# An antibody Fv against a histidine phosphatase family protein

Target, from Zhenhengia yiwuensis: MLTLYITRHGETEWNIQKRMQGHKDSPLTEKGRKQAQALGNYLKNIPFEKVFVSDSNRAYETACTIMEERDVPIIKEVRLREMNIGIWEGSTFEEVERLDPIESYHFWHEPHLYKPQGGESFFNTRDRAYSFIQELIEQHQEGNILLVTHTITLKHIMSLWDEREVAELWNEPFVSQTSLSIVELEEGRGTIKAYAETPHLE

Starting Fv: VH: EVQLVQSGAEVKKPGESLKISCKGSGYKYNDFNIGWVRQMPGKGLEWMGFILYSEGEINYAPSFQGQVTISADKSISTAYLQWSSLKASDTAMYYCARLVRFYYHILMDSWGQGTLVTVSS VL: DIQMTQSPSSLSASVGDRVTITCRASQSIYSRLAWYQQKPGKAPKLLIYAAAKLQSGVPSRFSGSGSGTDFTLTISSLQPEDFATYYCQQYYSDLRTFGQGTKVEIK

Backbone model:
């Protein structure tokens, strides 16, 4: 049995500022580091074989903080990056909505209709996330693996098992920073044991 | 198929304390968030505030800050609205509603049946 | 505070009529508007969110439109069960505000 532990990076400066964050990056806040430390303590007794992490600094720092001094390989994986949001990156959600209200509405309420400008569609992000998970499952039949990624990519990964379509991507649950999702995989079948839960936070 | 069941109607005197409840069931995910709305007799709807339990966030509308206490017990999926000293002007119907988070805004998609609170001599 | 003004405050209509209710915000709320139906003695029911998205289980005769400050709820063919008070509500700010309500009476 393979068990996947999947989390979103800790709180960043751009999360506080409500800025669109995809391939561009910002530092973890002090709260973000504490969130990651709390998750690490919660998971300290899980014998992880590997950690796969988005190569964004915010995700990598989160993974390193979770694992601390544990002797487990941490492997950067570009297919775990957040959706590339193109020309919107670095702008606030309010600024984007003012400048392009139609595509802003699509992004949040009709993601299957969203047309990127210099970035990815939701389908592009889904395809690369699925490709990584399919390869992961083929290469690993048992053990525990930690995935450290981002909101949209995490929701696409989970959609393999909750069967939601892209149009429904933003449906509950809300994926908060360092939330924990758990999927158990056996004989090509996955079972969601937890989705975006925060037992390590108050 | 989220359901919210509120505690029964209350008849109270001015100065008495009161705690009413809102119990949720049918949650698909462990995301217990509740808003409170007041409706005075013959009047419209008034937002009172909310609790986002997973994050421990409580927010009050300004006119209700210091007038009521919003709390919850996640272990039994129950939210509370509490007065330390009721006034006759607190006579109203009180609704709870489930809050669903859409990134930077919160929407009420399911409502409890209401609790009628009557405060009179 | 964002003030929400509904019009009309009440109306009477016959079964089968097209009914239109308007809601105006005191400042732009973009598309962060919901419509609720409240029947006498009952809790409110969500009809429409995000200005125009129909809530699951709500009949297709209900529709919403608008953005910014001006919004409309339309009932294309009024049914007897649509006798109710309708409220708009903005959820752009933390301090949510409702319109004063529009009472729809079946003539």
């Amino acid at each position: 049995m393979l068990t996947l532990y999947i989390t979103r990076h800790g709180e960043t400066e751009w999360n506080i500022q409500k800025r669109m964050q995809g391939h561009k990056d910002s530092p973890l806040t002090e709260k973000g580091r504490k969130q990651a430390q709390a998750l690490g303590n919660y998971l300290k007794n899980i014998p992880f074989e590997k950690v796969f992490v988005s190569d964004s600094n915010r995700a990598y720092e989160t993974a390193c903080t979770i694992m601390e001094e544990r002797d487990v390989p941490i492997i950067k994986e570009v297919r775990l990056r957040e959706m590339n949001i193109g020309i919107w990156e670095g702008s606030t959600f309010e600024e984007v909505e003012r400048l392009d209200p139609i595509e802003s509405y699509h992004f949040w309420h009709e993601p299957h209709l969203y047309k990127p400008q210099g970035g990815e569609s939701f389908f592009n992000t889904r395809d690369r996330a699925y490709s990584f998970i399919q390869e992961l499952i083929e290469q690993h039949q048992e053990g525990n693996i930690l995935l450290v990624t981002h909101t949209i990519t995490l929701k696409h990964i989970m959609s393999l098992w909750d069967e939601r379509e892209v149009a429904e991507l933003w449906n509950e649950p809300f994926v908060s920073q360092t939330s924990l999702s758990i999927v158990e995989l056996e004989e090509g079948r996955g079972t969601i044991k937890a989705y975006a839960e925060t037992p390590h936070l108050e | 198929e989220v359901q919210l069941v509120q505690s029964g109607a209350e008849v109270k005197k001015p100065g008495e304390s009161l705690k009413i409840s809102c119990k949720g069931s049918g949650y698909k995910y462990n995301d217990f968030n509740i808003g409170w709305v007041r409706q005075m007799p013959g009047k419209g709807l008034e937002w009172m505030g909310f609790i986002l339990y997973s994050e421990g966030e409580i927010n009050y509308a300004p006119s209700f800050q210091g007038q009521v206490t919003i709390s919850a017990d996640k272990s039994i999926s129950t939210a509370y609205l509490q007065w330390s000293s009721l006034k006759a002007s607190d006579t109203a119907m009180y609704y709870c509603a489930r809050l669903v988070r859409f990134y930077y805004h919160i929407l009420m998609d399911s409502w409890g049946q209401g609790t009628l609170v009557t405060v009179s001599s | 505070d964002i003030q929400m003004t509904q019009s009309p405050s009440s109306l009477s209509a016959s079964v089968g009529d097209r009914v239109t209710i308007t809601c105006r915000a005191s400042q732009s709320i973009y598309s962060r508007l919901a419509w609720y139906q409240q029947k006498p003695g009952k809790a409110p029911k969500l009809l429409i969110y995000a200005a125009a998205k129909l809530q699951s289980g709500v009949p297709s005769r209900f529709s919403g439109s608008g953005s910014g400050t001006d919004f409309t709820l339309t009932i294309s063919s009024l049914q007897p069960e649509d006798f109710a008070t309708y409220y708009c509500q903005q959820y752009y700010s933390d301090l949510r505000t409702f319109g004063q309500g529009t009472k729809v009476e079946i003539k």

Binder residues carry the prefix H: (heavy chain) or L: (light chain) and are numbered sequentially along each chain. Unprefixed residues belong to the target. The light chain initially faces a helical surface including E94, E97, R98, Y105 and H109. The heavy chain reaches helical F93 and W108 and loop residues R164, E172, P173, F174 and Y195.

All structures and binding effects here are computed, not measured. Each variant is compared with its parent, the best design so far.

## Variant 1

Problem. The replacements are R to L at position H:101, Y to R at H:103 and Y to F at L:92. H:R101 rests against F174, H:Y103 against F93 and W108, and L:Y92 hydrogen-bonds to E94. Do they undermine what the parent does well?

Solution. Yes, predicted binding falls sharply, and no reliable pose emerges. The blame cannot be assigned to one replacement.

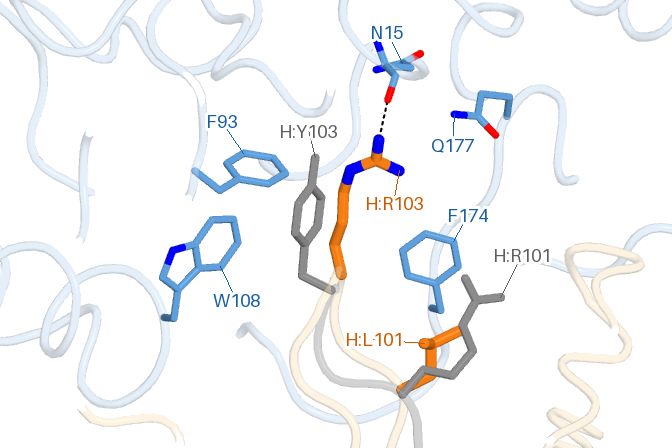
Y to R at H:103 and R to L at H:101 near F93, W108 and F174, with old side chains gray, new ones orange and target residues blue. Each close-up shows one of several predicted models, with close polar atoms joined by dashes; the description keeps to bonds found in a majority of the models.

## Variant 2

Problem. L:R32, in CDR-L1, forms a salt bridge with E97. Estimate whether R to W at position L:32 improves, impairs or maintains binding.

Solution. It likely improves binding greatly, and this variant becomes the parent. L:W32 hydrogen-bonds to E97 and lies against E97, W108 and H109. The indole probably succeeds by keeping a hydrogen-bond donor while covering more surface. Elsewhere, H:Y29 gains a bond to D162 and H:D31 engages P173 and F174, while L:Y92 loses its bond to E94.

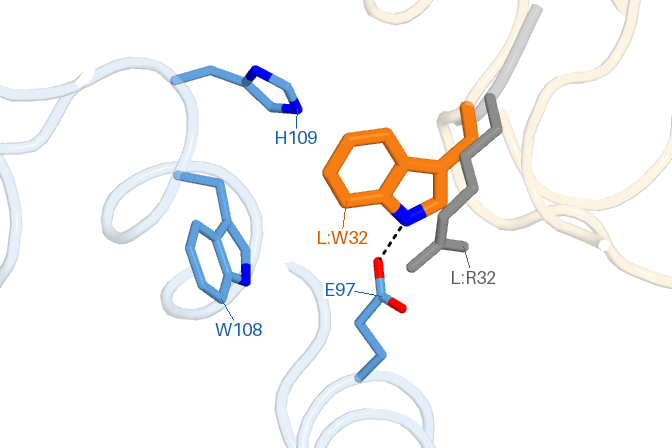
R to W at L:32, with E97, W108 and H109.

## Variant 3

Problem. Consider S to F at position H:54, Y to H at L:30 and W to Q at L:32. The backbone of H:S54 bonds to T198, L:Y30 leans on E97 and R98, and L:W32 spans E97, W108 and H109. Does this compromise binding?

Solution. Yes, severely in the prediction, which yields no trustworthy complex. Losing the indole is a plausible cause, though it is not isolated.

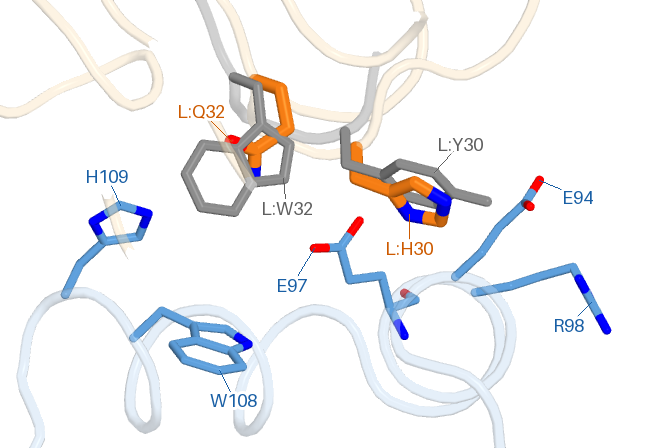
Y to H at L:30 and W to Q at L:32, with E97, R98, W108 and H109.

## Variant 4

Problem. L:A50, in CDR-L2, sits against Y105 and H109 and bonds to Y105 through its backbone. In the model, does A to F at position L:50 tighten or loosen the complex?

Solution. It loosens the modelled complex drastically, leaving no dependable pose. Where the backbone comes this close to the target, there is probably no room for a phenyl ring.

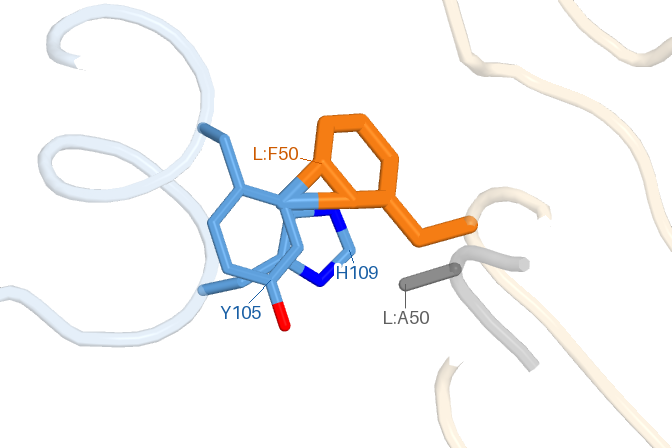
A to F at L:50, with Y105 and H109.

## Variant 5

Problem. H:Y104, in CDR-H3, touches K18 and F93 and bonds to the backbone of N15. Does Y to P at position H:104 undermine the parent's fit?

Solution. Yes, predicted binding is far weaker. Proline contacts F93 and W108 but misses N15 and K18, and H:Y29 and H:D31 lose their hydrogen bonds. Its constrained backbone may reshape the loop and shift the heavy chain.

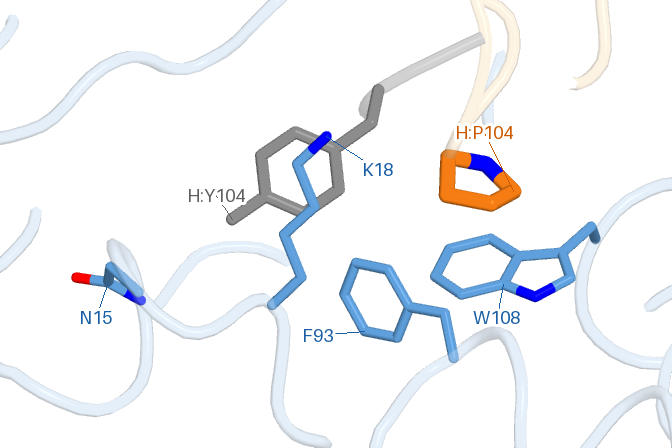
Y to P at H:104, with N15, K18, F93 and W108.

## Variant 6

Problem. L:Y30 lies against E97 and R98. Estimate how Y to N at position L:30 affects binding.

Solution. It likely impairs binding. Asparagine hydrogen-bonds to E97 but no longer reaches R98. Elsewhere, H:F102 gains contact with W170 and H:Y103 loses a bond to R8. An exposed hydrogen bond probably cannot make up for a ring covering these long side chains.

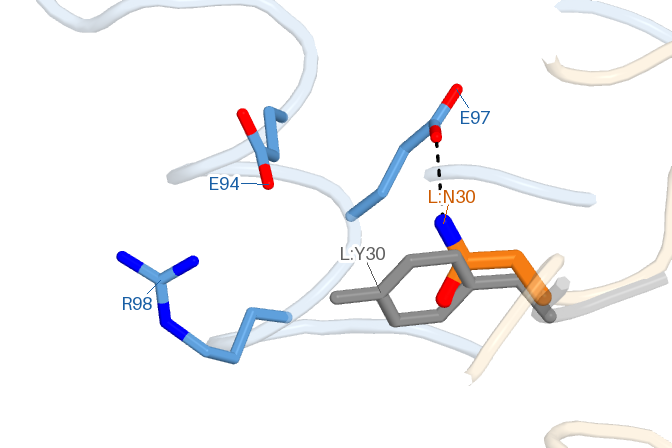
Y to N at L:30, with E94, E97 and R98.

## Variant 7

Problem. Take S to W at position L:31, W to Y at L:32 and A to M at L:52. L:S31 touches Y105, L:W32 covers E97, W108 and H109, and L:A52 grazes Y105. Is binding compromised?

Solution. Yes, the predicted loss is large. L:W31 spreads over E97, P101, S104, Y105 and H109, while L:M52 still only grazes Y105. L:Y32 keeps the E97 bond but loses W108 and H109, and heavy-chain bonds to D162 and T198 disappear. The new bulk may displace the Fv, but the effects cannot be separated.

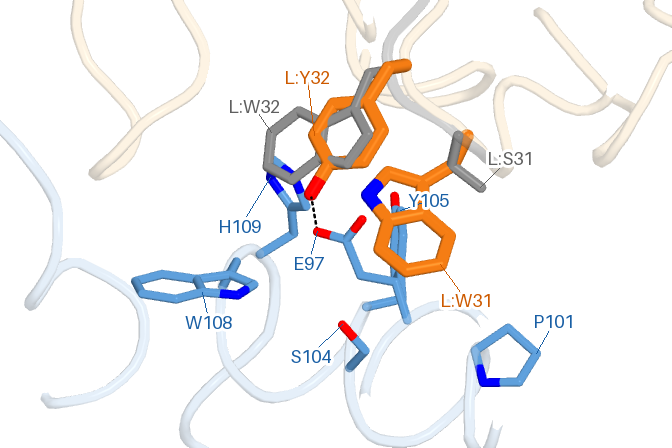
S to W at L:31 and W to Y at L:32, with E97, Y105, W108 and H109.

## Variant 8

Problem. The replacements are S to N at position H:54, F to W at H:102 and A to K at L:52. H:S54 makes a backbone bond to T198, H:F102 touches H109, and L:A52 skims Y105. Does the modelled complex tighten or loosen?

Solution. It tightens in the model, and all three replacements carry forward into the new parent. H:N54 bonds to and rests against T198. H:W102 contacts W108 and W170 and bonds to the W108 backbone. L:K52 settles against Y105, and H:N30 gains a bond to E197. Longer reach may help at each position, but the credit is shared.

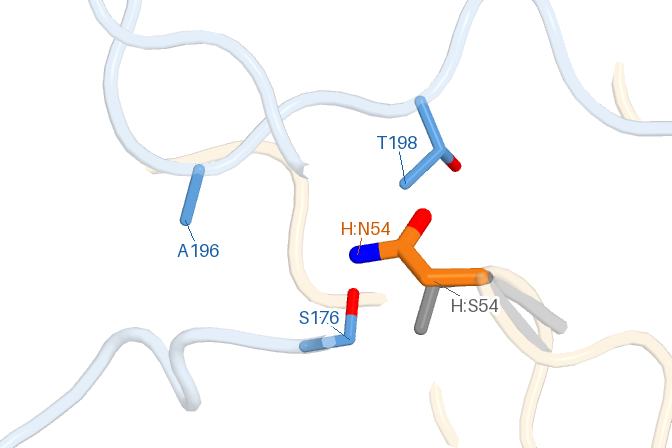
S to N at H:54, with S176, A196 and T198.

## Variant 9

Problem. Consider Y to H at position H:29, D to R at H:31 and Y to R at L:30. H:Y29 bonds to D162 and lies against E172, P173 and Y195. H:D31 touches P173 and bonds to the F174 backbone, while L:Y30 covers E97 and R98. Do these replacements undermine the parent's fit?

Solution. Yes, predicted binding drops steeply, with no credible pose. Removing two tyrosines and reversing a charge could each contribute.

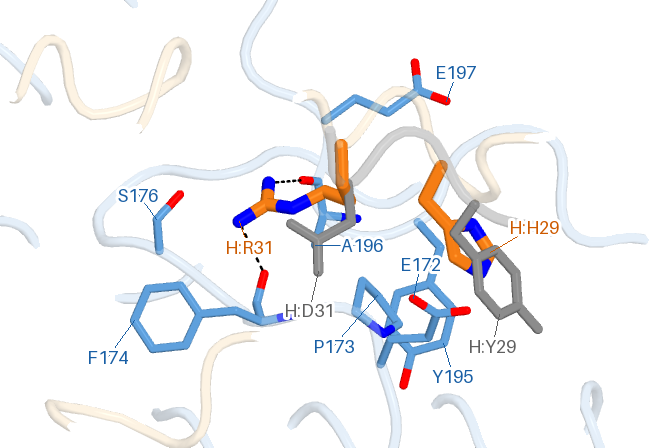
Y to H at H:29 and D to R at H:31, with E172, P173, F174 and Y195.

## Variant 10

Problem. Take Y to D at position H:29, E to M at H:55 and W to L at H:102. H:Y29 engages D162, E172, P173 and Y195, H:E55 touches S176, and H:W102 meets W108 and W170. Estimate the effect on binding.

Solution. They likely impair it greatly. H:D29 makes no lasting contact, perhaps being too short and repelled by D162 and E172. H:M55 makes a backbone bond to K31. H:L102 still touches both tryptophans but cannot make the indole's hydrogen bond. No single cause is isolated.

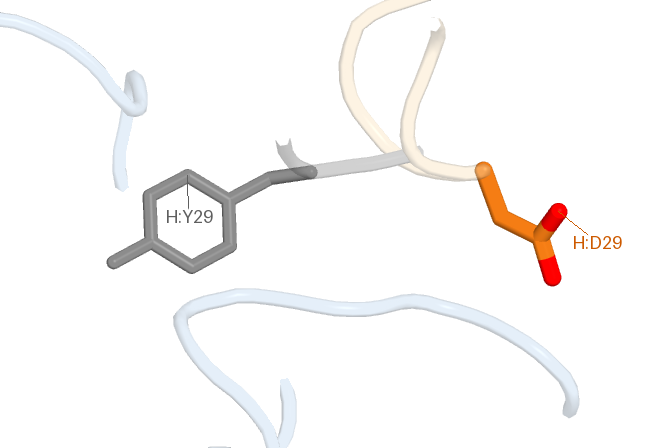
Y to D at H:29, with the parent laid onto the variant's pose.

## Variant 11

Problem. H:R101 rests against F174. Does R to F at position H:101 compromise binding?

Solution. Yes, predicted binding is much weaker. Phenylalanine still touches F174, so the contacts do not explain the loss. Arginine's charge or flexibility may matter.

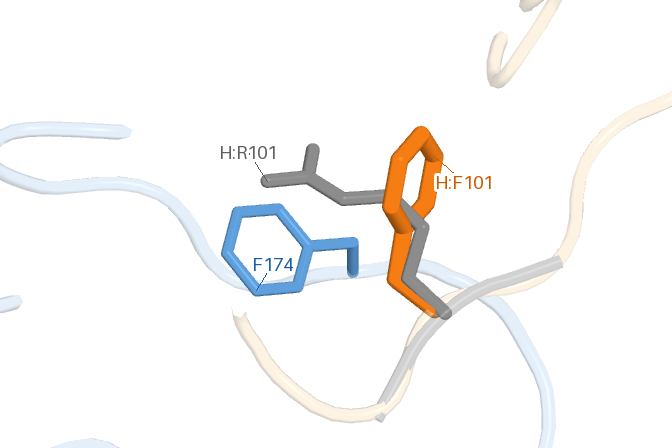
R to F at H:101, with F174.

## Variant 12

Problem. The replacements are N to H at position H:30, Y to F at L:30 and A to M at L:50. H:N30 bonds to E197, L:Y30 covers E97 and R98, and L:A50 meets Y105 and H109. Does the modelled complex tighten or loosen?

Solution. It loosens greatly in the model. H:H30 keeps the E197 bond, and L:F30 keeps its neighbors and adds E94. L:M50 retains H109 but loses Y105, backbone bond included. Given variant 4, crowding at L:50 is the leading suspect.

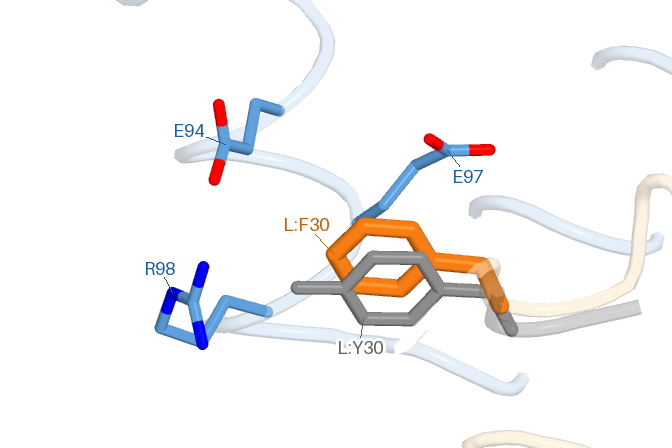
Y to F at L:30, with E94, E97 and R98.

## Variant 13

Problem. In the current parent, H:Y104 touches K18 and F93. Does Y to P at position H:104 undermine this parent's fit?

Solution. Yes, predicted binding again falls sharply. Proline trades K18 for W108, and although L:S31 gains a bond to H109, CDR-H1 loses contacts with D162, P173 and E197. This parent lacks the N15 bond, so loop shape or the missing ring better explains both results.

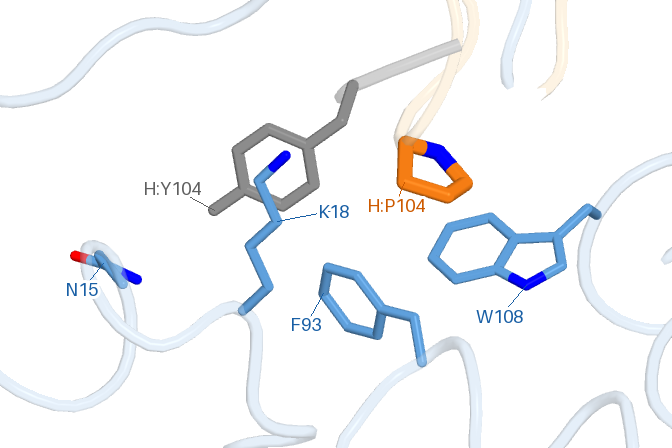
Y to P at H:104, with N15, K18, F93 and W108.

## Variant 14

Problem. H:N54, in CDR-H2, bonds to and touches T198. Estimate how N to H at position H:54 affects binding.

Solution. It likely maintains binding, and the parent stays. Histidine keeps the T198 bond, touches E197 and bonds to the A196 backbone. These gains may be offset by H:N30 easing away from E197 and H:E55 leaving S176.

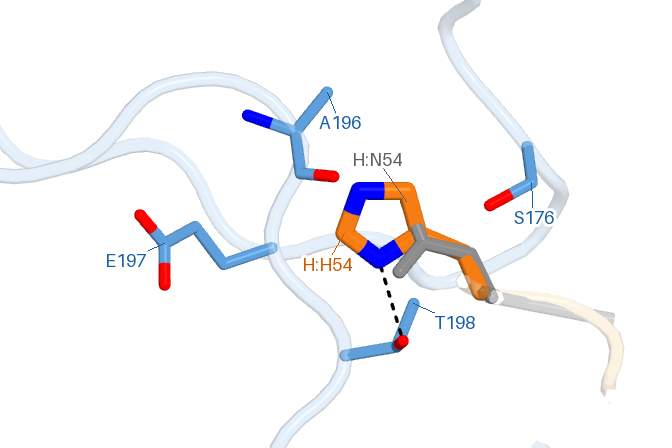
N to H at H:54, with S176, A196, E197 and T198.

## Variant 15

Problem. H:Y103 sits among F93, W108, W170 and F174. Does Y to G at position H:103 compromise binding?

Solution. No, it roughly matches the parent in the prediction, and the parent is kept. Glycine only brushes W108 and F174, while H:W102 gains contact with H109. The contacts hardly explain this tolerance, which suggests that a well-surrounded ring can contribute little.

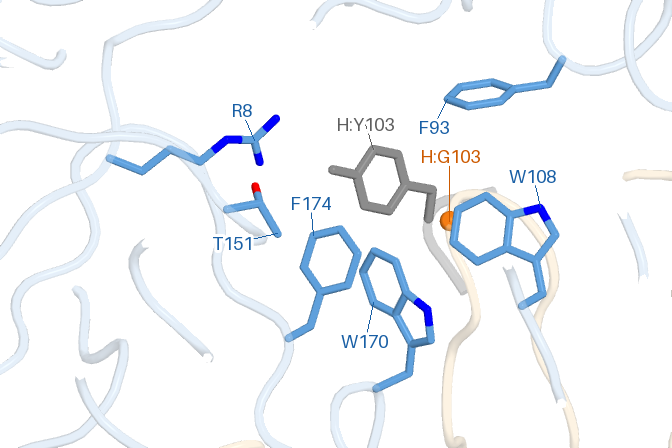
Y to G at H:103, with F93, W108, W170 and F174.

## Variant 16

Problem. Consider W to M at position H:102, K to M at L:52 and Y to R at L:92. H:W102 contacts W108 and W170, L:K52 touches Y105, and L:Y92 skims E94 and E97. Does the modelled complex tighten or loosen?

Solution. It loosens greatly in the model. Both methionines keep their neighbors, and L:R92 forms a salt bridge with E97. However, the bond to the W108 backbone disappears, along with CDR-H1 contacts to D162, P173 and E197. As in variant 10, losing the indole may matter, but it is not tested alone.

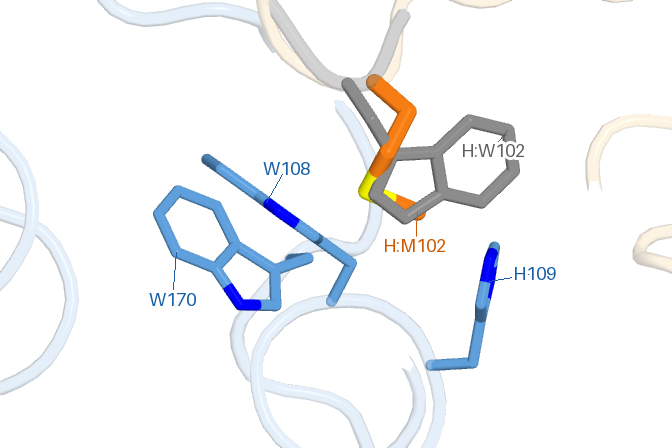
W to M at H:102, with W108, H109 and W170.

## What this target wants

The best design is variant 8, predicted to bind far better than the starting Fv. It carries L:W32, H:N54, H:W102 and L:K52.

Final Fv: VH: EVQLVQSGAEVKKPGESLKISCKGSGYKYNDFNIGWVRQMPGKGLEWMGFILYNEGEINYAPSFQGQVTISADKSISTAYLQWSSLKASDTAMYYCARLVRWYYHILMDSWGQGTLVTVSS VL: DIQMTQSPSSLSASVGDRVTITCRASQSIYSWLAWYQQKPGKAPKLLIYAAKKLQSGVPSRFSGSGSGTDFTLTISSLQPEDFATYYCQQYYSDLRTFGQGTKVEIK

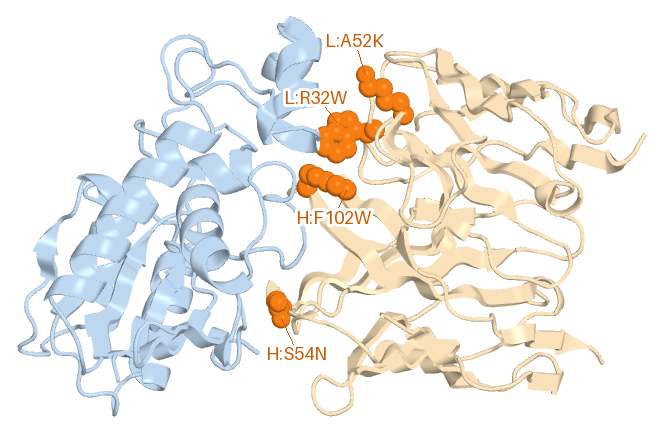
The final complex, with the target pale blue, the binder pale orange and side chains that differ from the start as orange spheres.

On the helical face, the predictions favor tryptophan at L:32, donating a hydrogen bond to E97 while covering W108 and H109. They also favor tyrosine over asparagine at L:30, and a small residue at L:50 beside Y105. In CDR-H3, they favor keeping H:R101 against F174 and H:Y104 against K18 and F93.

Support for H:W102 between W108 and W170, L:K52 against Y105, and H:Y29 beside D162 and P173 comes only from combined replacements. Position H:54 accepts asparagine or histidine as a partner for T198, and H:103 tolerates even glycine.

The predictions argue against bulk at L:50, proline at H:104, phenylalanine at H:101, and giving up either introduced tryptophan.